Q: The target is the dimerisation/phosphoacceptor domain-containing protein of a signal transduction histidine kinase from candidate division KSB1: MKNGWDKPMNEKELKNSIEIFAHKIKNPVHSAIINLDVLKMKLQKQKVDQKMLKHVEIAVAEVERINRIVQSYFDYLNLTDKERSKKKLDKLLS

The starting nanobody is: QVQLQESGGGLVQPGGSLRLSCAASGTTISGNLLGWYRQAPGKERELVASINPDGSTIYAESVEGRFTISRDNVKNTLYLQMNSLKPEDTAMYYCRDYDRNSWGQGTQVTVSS

In silico complex, binder last:
């Protein structure tokens, strides 16, 4: 005895859930980037110790890298099956 | 391929205004964190302003109150309204899509009497 909740998601439903998930991740990541940028600007104006500034710069860079990884997976998952197959073939030929 | 193209730069007198545009092609930018940066000769590229998808913004202290970042999701375009321009605003201005780490080629702003 099964209902629609037990069935595997169809492609449209899966893409919708991935978009929602991507948004939920990107929102706090965007907030982190903005707040770290503000902190960095304040520390630069105060001419604080270069070690402290370097730690902030690294944190900004890593949070930005997380943002790009999320966007890259989202873009990849929005490709059609044909487009994904072409990318896979290009990788094998390299 | 995502491409960002800045326009609207030019030569302007102190106290003048310019509006920079950054048109995106190859994707939408509506859900992305966007920003304007600038780089003067011999200096590092610095953040000028950024805008979150929810509309919240930050500005460098040196431009706050004079510059306004905005976006038009229908036109897929980012803007920077620059008022009360000063010679120290002279720089190459770049738009950035943080989520794809995409940069435009830049547009020159020169503020000179």
């Amino acid at each position: 005895m099964k209902n629609g909740w037990d069935k595997p998601m169809n492609e449209k439903e899966l893409k919708n859930s991935i978009e929602i998930f991507a948004h939920k991740i990107k929102n706090p990541v965007h907030s982190a980037i903005i707040n770290l940028d503000v902190l960095k600007m304040k520390l630069q104006k105060q001419k604080v110790d270069q070690k402290m500034l370097k730690h902030v710069e690294i944190a900004v860079a890593e949070v930005e890298r997380i943002n790009r990884i999320v966007q890259s997976y989202f873009d990849y998952l929005n490709l059609t099956d044909k487009e994904r197959s072409k990318k896979k073939l290009d990788k094998l030929l390299s | 391929q995502v491409q960002l193209q800045e326009s609207g730069g030019g030569l302007v007198q102190p106290g003048g205004s310019l509006r920079l545009s950054c048109a995106a092609s190859g994707t939408t930018i509506s859900g992305n964190l966007l920003g304007w940066y600038r780089q003067a000769p011999g200096k590092e590229r610095e953040l000028v302003a950024s805008i979150n998808p929810d509309g919240s913004t930050i500005y460098a202290e040196s431009v706050e109150g004079r510059f306004t970042i905005s976006r038009d999701n229908v036109k897929n375009t980012l803007y920077l309204q620059m008022n009360s321009l000063k010679p120290e605003d002279t720089a190459m201005y770049y738009c950035r899509d943080y989520d794809r780490n995409s940069w435009g080629q830049g547009t020159q702003v020169t503020v000179s009497s």

Where do they meet?

A: On a helical surface of the target. Numbering each chain sequentially, the binder's CDR1 sits by target K26, H30, I33 and I34, CDR2 by target H30, I34 and V38, and CDR3 reaches across to target E64 through D75. All structures and outcomes here are computed, not measured.

Q: Binder N32 hydrogen-bonds to target K26. Binder D99 forms a salt bridge with that lysine, hydrogen-bonds to target H30 and N67, and touches Q71. Might N32T/D99H be expected to bind more poorly?

A: Yes, far poorer binding is expected, with no reliable pose. Losing the negative charge beside target K26 is a plausible cause, though either replacement could contribute.

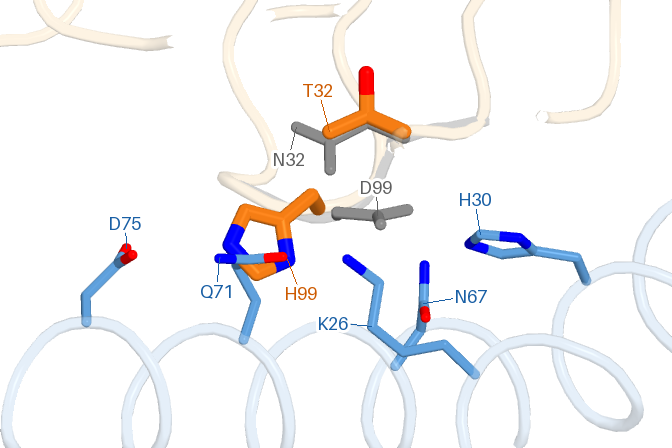
N32T/D99H overlaid on the earlier pose, with old side chains gray, new ones orange, and target K26, H30, N67 and Q71 blue. These views use one predicted model apiece and draw its polar contacts as dashes; the text follows the consensus of the predictions, so the two can differ.

Q: Binder N52 rests on target I34, while binder R100 touches target Q71 and pairs with D75. Would you call N52M/R100Y stronger or weaker?

A: Stronger, by prediction, so it becomes the working design. M52 spreads over target H30, S31 and I34, and Y100 packs against and hydrogen-bonds to target Q71 and D75. The broader fit may outweigh losing the salt bridge and binder D99's packing against target H30.

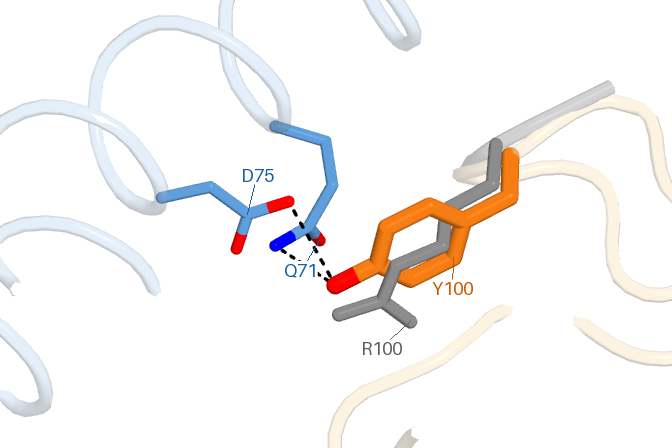
R100Y beside target Q71 and D75.

Q: Binder G31, through its backbone, and N32 both hydrogen-bond to target K26. What's the verdict on G31I/N32D?

A: Unfavourable, with much weaker predicted binding. No dependable pose emerges. The loop's hold on target K26 may be disturbed, but neither replacement can be singled out.

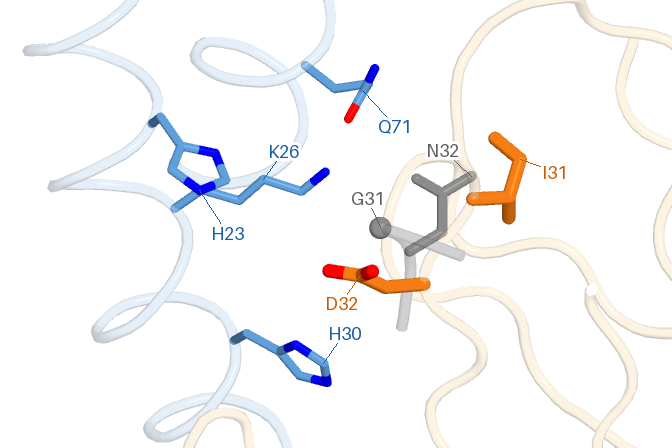
G31I/N32D near target H23, K26 and H30.

Q: Binder P53 lies against target H30, and binder N101 against target R68. Might P53T/N101Y bind more poorly?

A: Yes, it should bind far more poorly, and its placement is uncertain. Proline may hold CDR2 in shape, or tyrosine may be too bulky.

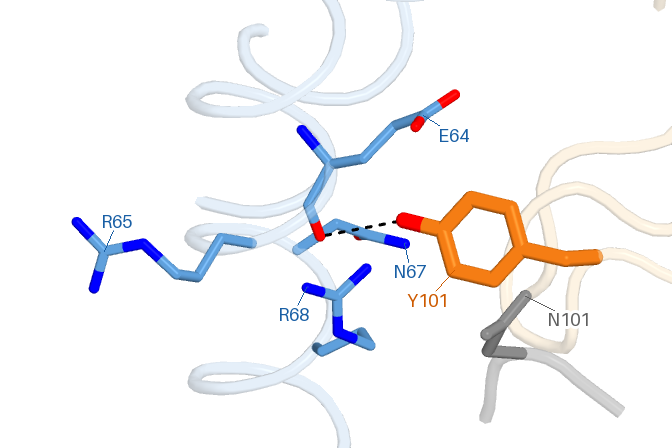
N101Y near target E64, N67 and R68.

Q: Binder R96 makes a salt bridge with target E64, and binder Y98 covers target I33. If R96I/Y98G were made, would binding be stronger or weaker?

A: Much weaker, as modelled, with no convincing complex. Removing a charge pair and an aromatic ring together probably leaves CDR3 with too little support.

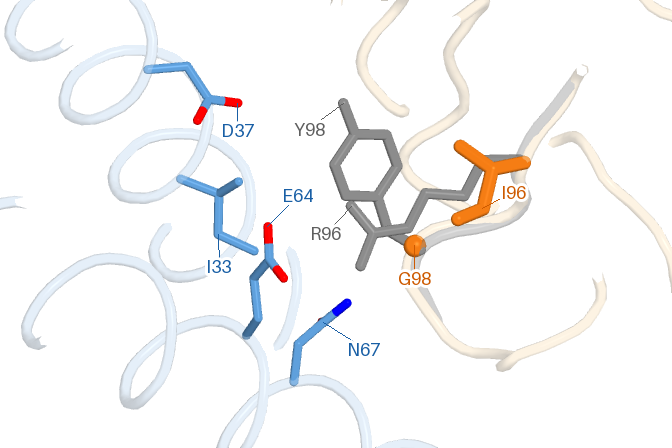
R96I/Y98G overlaid on the earlier pose, near target I33 and E64.

Q: What about G31N/N101W, where the binder's glycine backbone bonds to target K26 and its asparagine touches target R68?

A: Unfavourable: predicted binding falls sharply. Without a trustworthy pose, contacts cannot explain why.

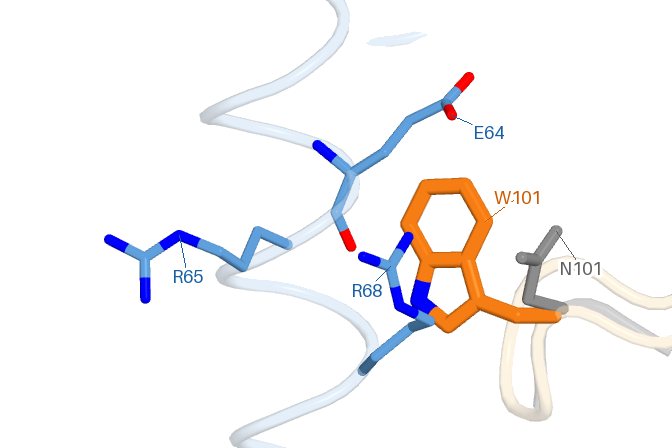
N101W overlaid on the earlier pose, near target E64, R65 and R68.

Q: Might G31S/R96M weaken binding, given the binder's backbone bond to target K26 and salt bridge to target E64 at those positions?

A: Yes, much poorer binding is expected, and the pose is unresolved. Methionine, like isoleucine earlier, cannot supply arginine's charge, which may account for both losses.

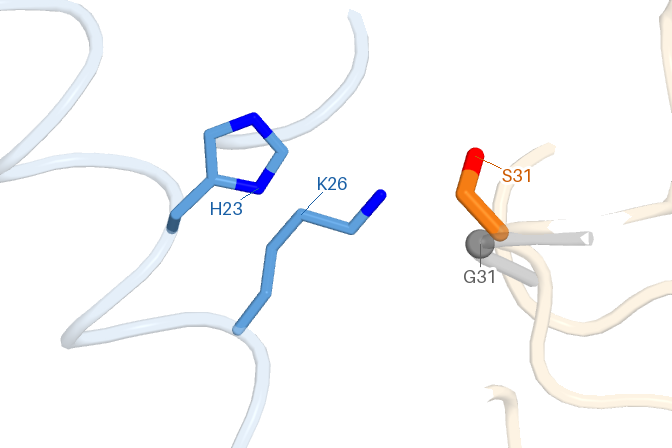
G31S beside target H23 and K26.

Q: Y98I/N101W changes the binder residues lying on target I33 and R68. Stronger or weaker?

A: Far weaker in prediction, with no settled placement. Every variant with an aromatic at binder position 101 has fared badly, hinting at crowding, though each carries another replacement.

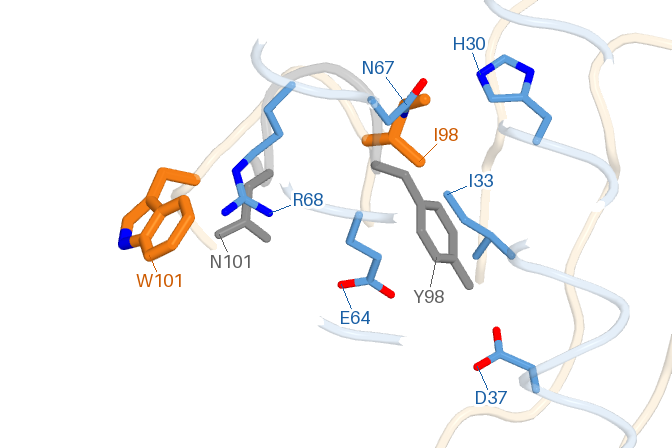
Y98I/N101W overlaid on the earlier pose, near target I33, E64 and R68.

Q: Binder G31 bonds to target K26, and binder Y100 to target Q71 and D75. What's the verdict on G31D/Y100F?

A: Unfavourable, with weaker computed binding. D31 keeps the backbone bond and adds packing and a hydrogen bond to target H23. F100 retains only packing against target Q71, so the missing hydroxyl is the likelier cost.

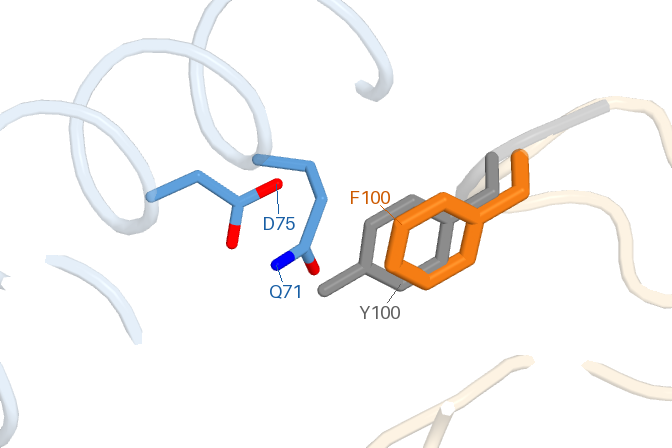
Y100F beside target Q71 and D75.

Q: Binder Y59 just grazes target M41, while binder D99 engages target K26, H30, N67 and Q71. Might Y59L/D99K bind more poorly?

A: Yes, a large loss is expected. No pose is credible, but a positive charge facing target K26 would plausibly turn attraction into repulsion.

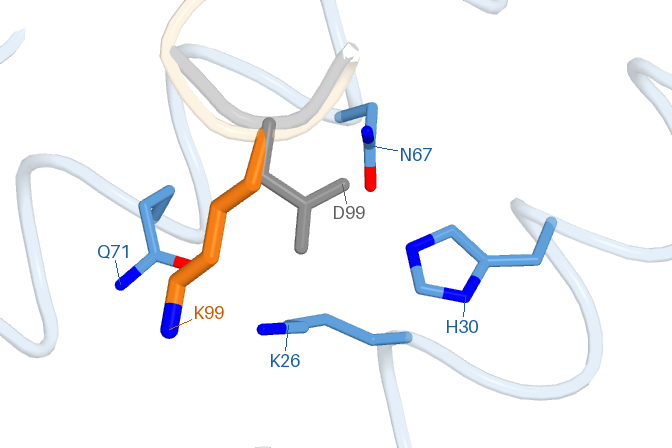
D99K overlaid on the earlier pose, among target K26, H30, N67 and Q71.

Q: Binder I58 sits on target I34 and V38, and binder Y98 on target I33. Would you call I58V/Y98N stronger or weaker?

A: Weaker, as predicted. V58 keeps the same partners, while N98 leaves target I33 to touch and hydrogen-bond to E64. Binder N32 also loses its bond to target K26. The new polar contact apparently cannot repay those losses.

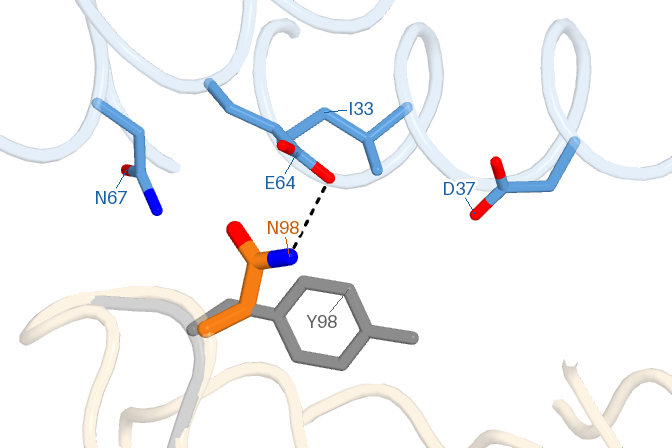
Y98N near target I33 and E64.

Q: And the verdict on G31L/Y100M, again changing the binder residues bonded to target K26, Q71 and D75?

A: Strongly unfavourable for predicted binding. L31 keeps the backbone bond and reaches target H23, but M100 only rests against target Q71. Losing tyrosine's hydrogen bonds again looks costly.

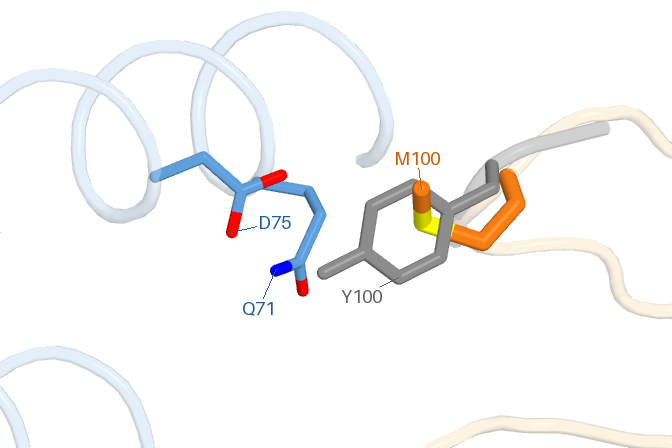
Y100M beside target Q71 and D75.

Q: Binder S30 has no lasting target contact, and G31 has its backbone bond to target K26. Might S30R/G31I bind more poorly?

A: No; it should bind better, and both replacements join the working design. R30 forms a salt bridge with target E19, while I31 trades the backbone bond for packing against target H23 and K26. Either could supply the gain. Since isoleucine is accommodated here, N32D becomes the likelier culprit in G31I/N32D.

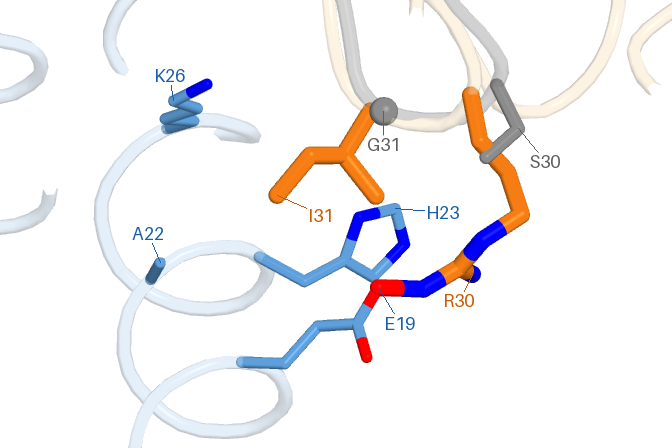
S30R/G31I beside target E19, A22, H23 and K26.

Q: Binder S50 brushes target I34, and binder Y100 bonds to target Q71 and D75. Would S50A/Y100F be stronger or weaker?

A: Much weaker, as modelled. A50 settles against target I34, but F100 loses the hydrogen bonds. Target D37 also gains a hydrogen bond from binder Y37 and loses contact with binder L47. The absent hydroxyl probably matters, although that rearrangement may contribute.

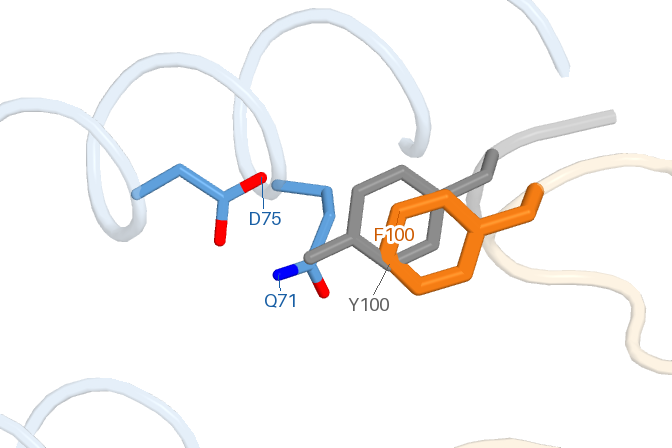
Y100F with target Q71 and D75.

Q: Binder R30 pairs with target E19, and binder L33 nestles among target H30, I33 and I34. What's the verdict on R30Q/L33I?

A: Unfavourable, with far weaker predicted binding and no reliable pose. Glutamine gives up the charge, and isoleucine, branching nearer the backbone, may fit leucine's space badly.

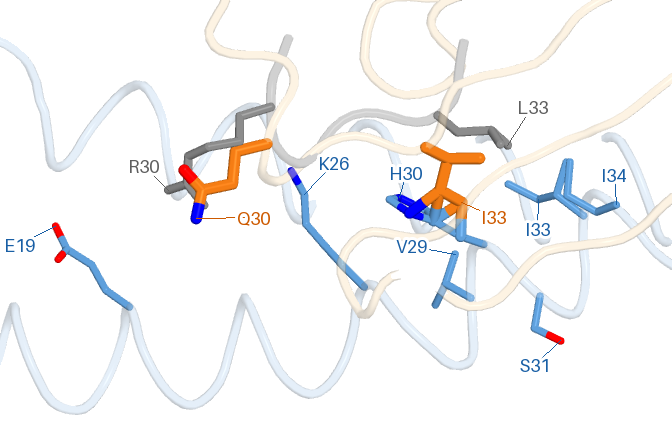
R30Q/L33I near target E19, H30, I33 and I34.

Q: Binder I31 leans on target H23 and K26, and binder Y100 bonds to target Q71 and D75. Might I31N/Y100Q bind more poorly?

A: Yes, far poorer binding is expected. N31 touches target H23 and restores the backbone bond to K26, but Q100 hardly reaches target Q71 and D75. Polarity without tyrosine's reach and rigid ring seems insufficient.

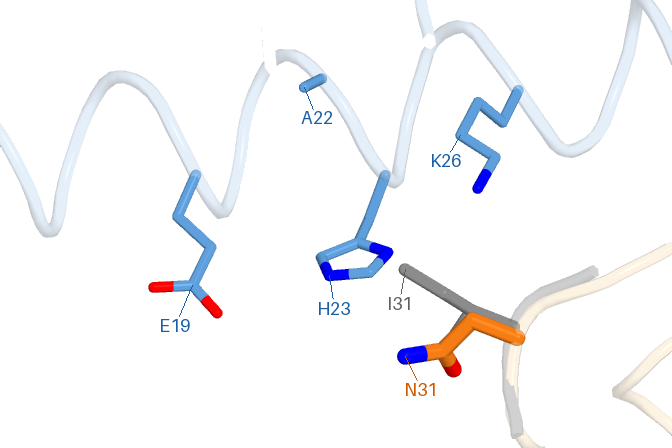
I31N near target H23 and K26.

Q: L33Y/Y100D replaces the binder's leucine against target H30, I33 and I34, and its tyrosine against target Q71 and D75. Stronger or weaker?

A: Far weaker, by prediction, with no clear docking position. Tyrosine may overfill leucine's space, and aspartate may repel target D75.

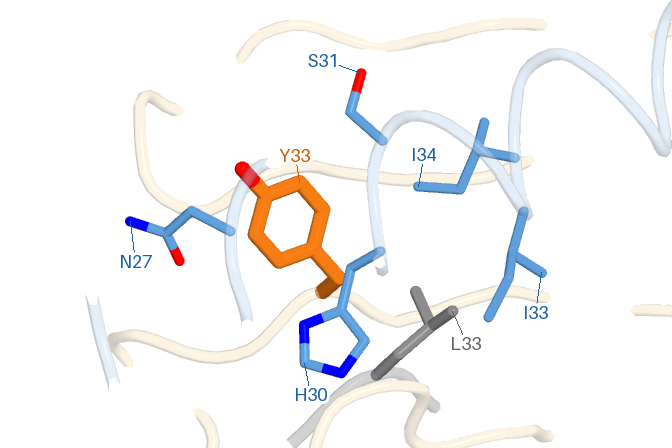
L33Y among target H30, S31, I33 and I34.

Q: What's the verdict on I31S/L33I, where binder I31 covers target H23 and K26, and binder L33 meets target H30, I33 and I34?

A: Unfavourable: computed binding drops steeply, and the pose is uncertain. Serine offers less packing surface, and both variants with L33I fare badly, suggesting that leucine's shape matters without isolating it.

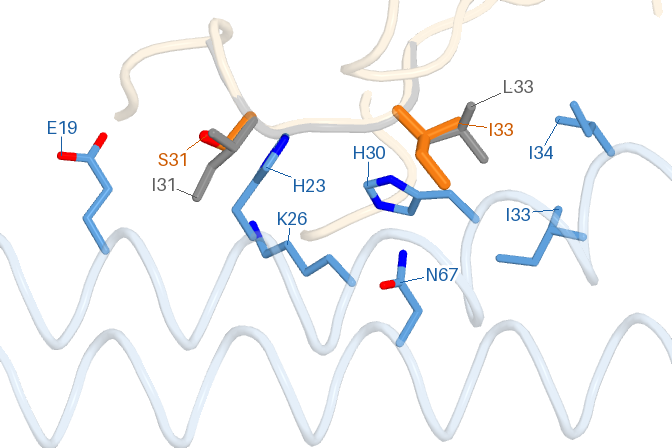
I31S/L33I overlaid on the earlier pose, near target H23, K26, H30, I33 and I34.

Q: Which design comes out best overall?

A: The one carrying S30R/G31I/N52M/R100Y. It is predicted to bind far better than the start, with moderate confidence in its interface: QVQLQESGGGLVQPGGSLRLSCAASGTTIRINLLGWYRQAPGKERELVASIMPDGSTIYAESVEGRFTISRDNVKNTLYLQMNSLKPEDTAMYYCRDYDYNSWGQGTQVTVSS

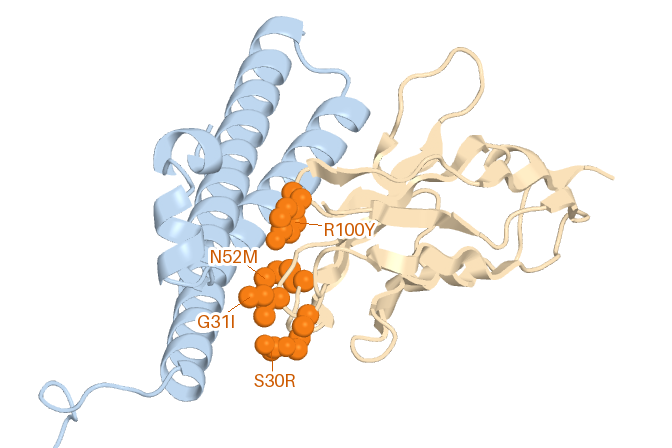
The whole final complex, with the target pale blue, the binder pale orange, and side chains that differ from the start as orange spheres.

Q: What does this target want from a binder?

A: The predictions favour a hydrophobic centre ringed by matched charges. Binder L33, M52, P53, I58 and Y98 cover the patch around target H30, I33, I34 and V38, and binder I31 extends the packing to target H23 and K26. Binder R30 and R96 supply positive charges for target E19 and E64, while binder D99 and E61 supply negative ones for target K26 and K45. Binder N32 adds a hydrogen bond to target K26, and Y100 offers both a ring and a hydroxyl to target Q71 and D75.

On the binder, the predictions argue against removing the charges at 96 or 99, replacing N32 or either tyrosine at 98 and 100, reshaping L33, or putting a large aromatic at 101. Because the replacements come in pairs, each preference is an inference, with tyrosine at 100 the best supported.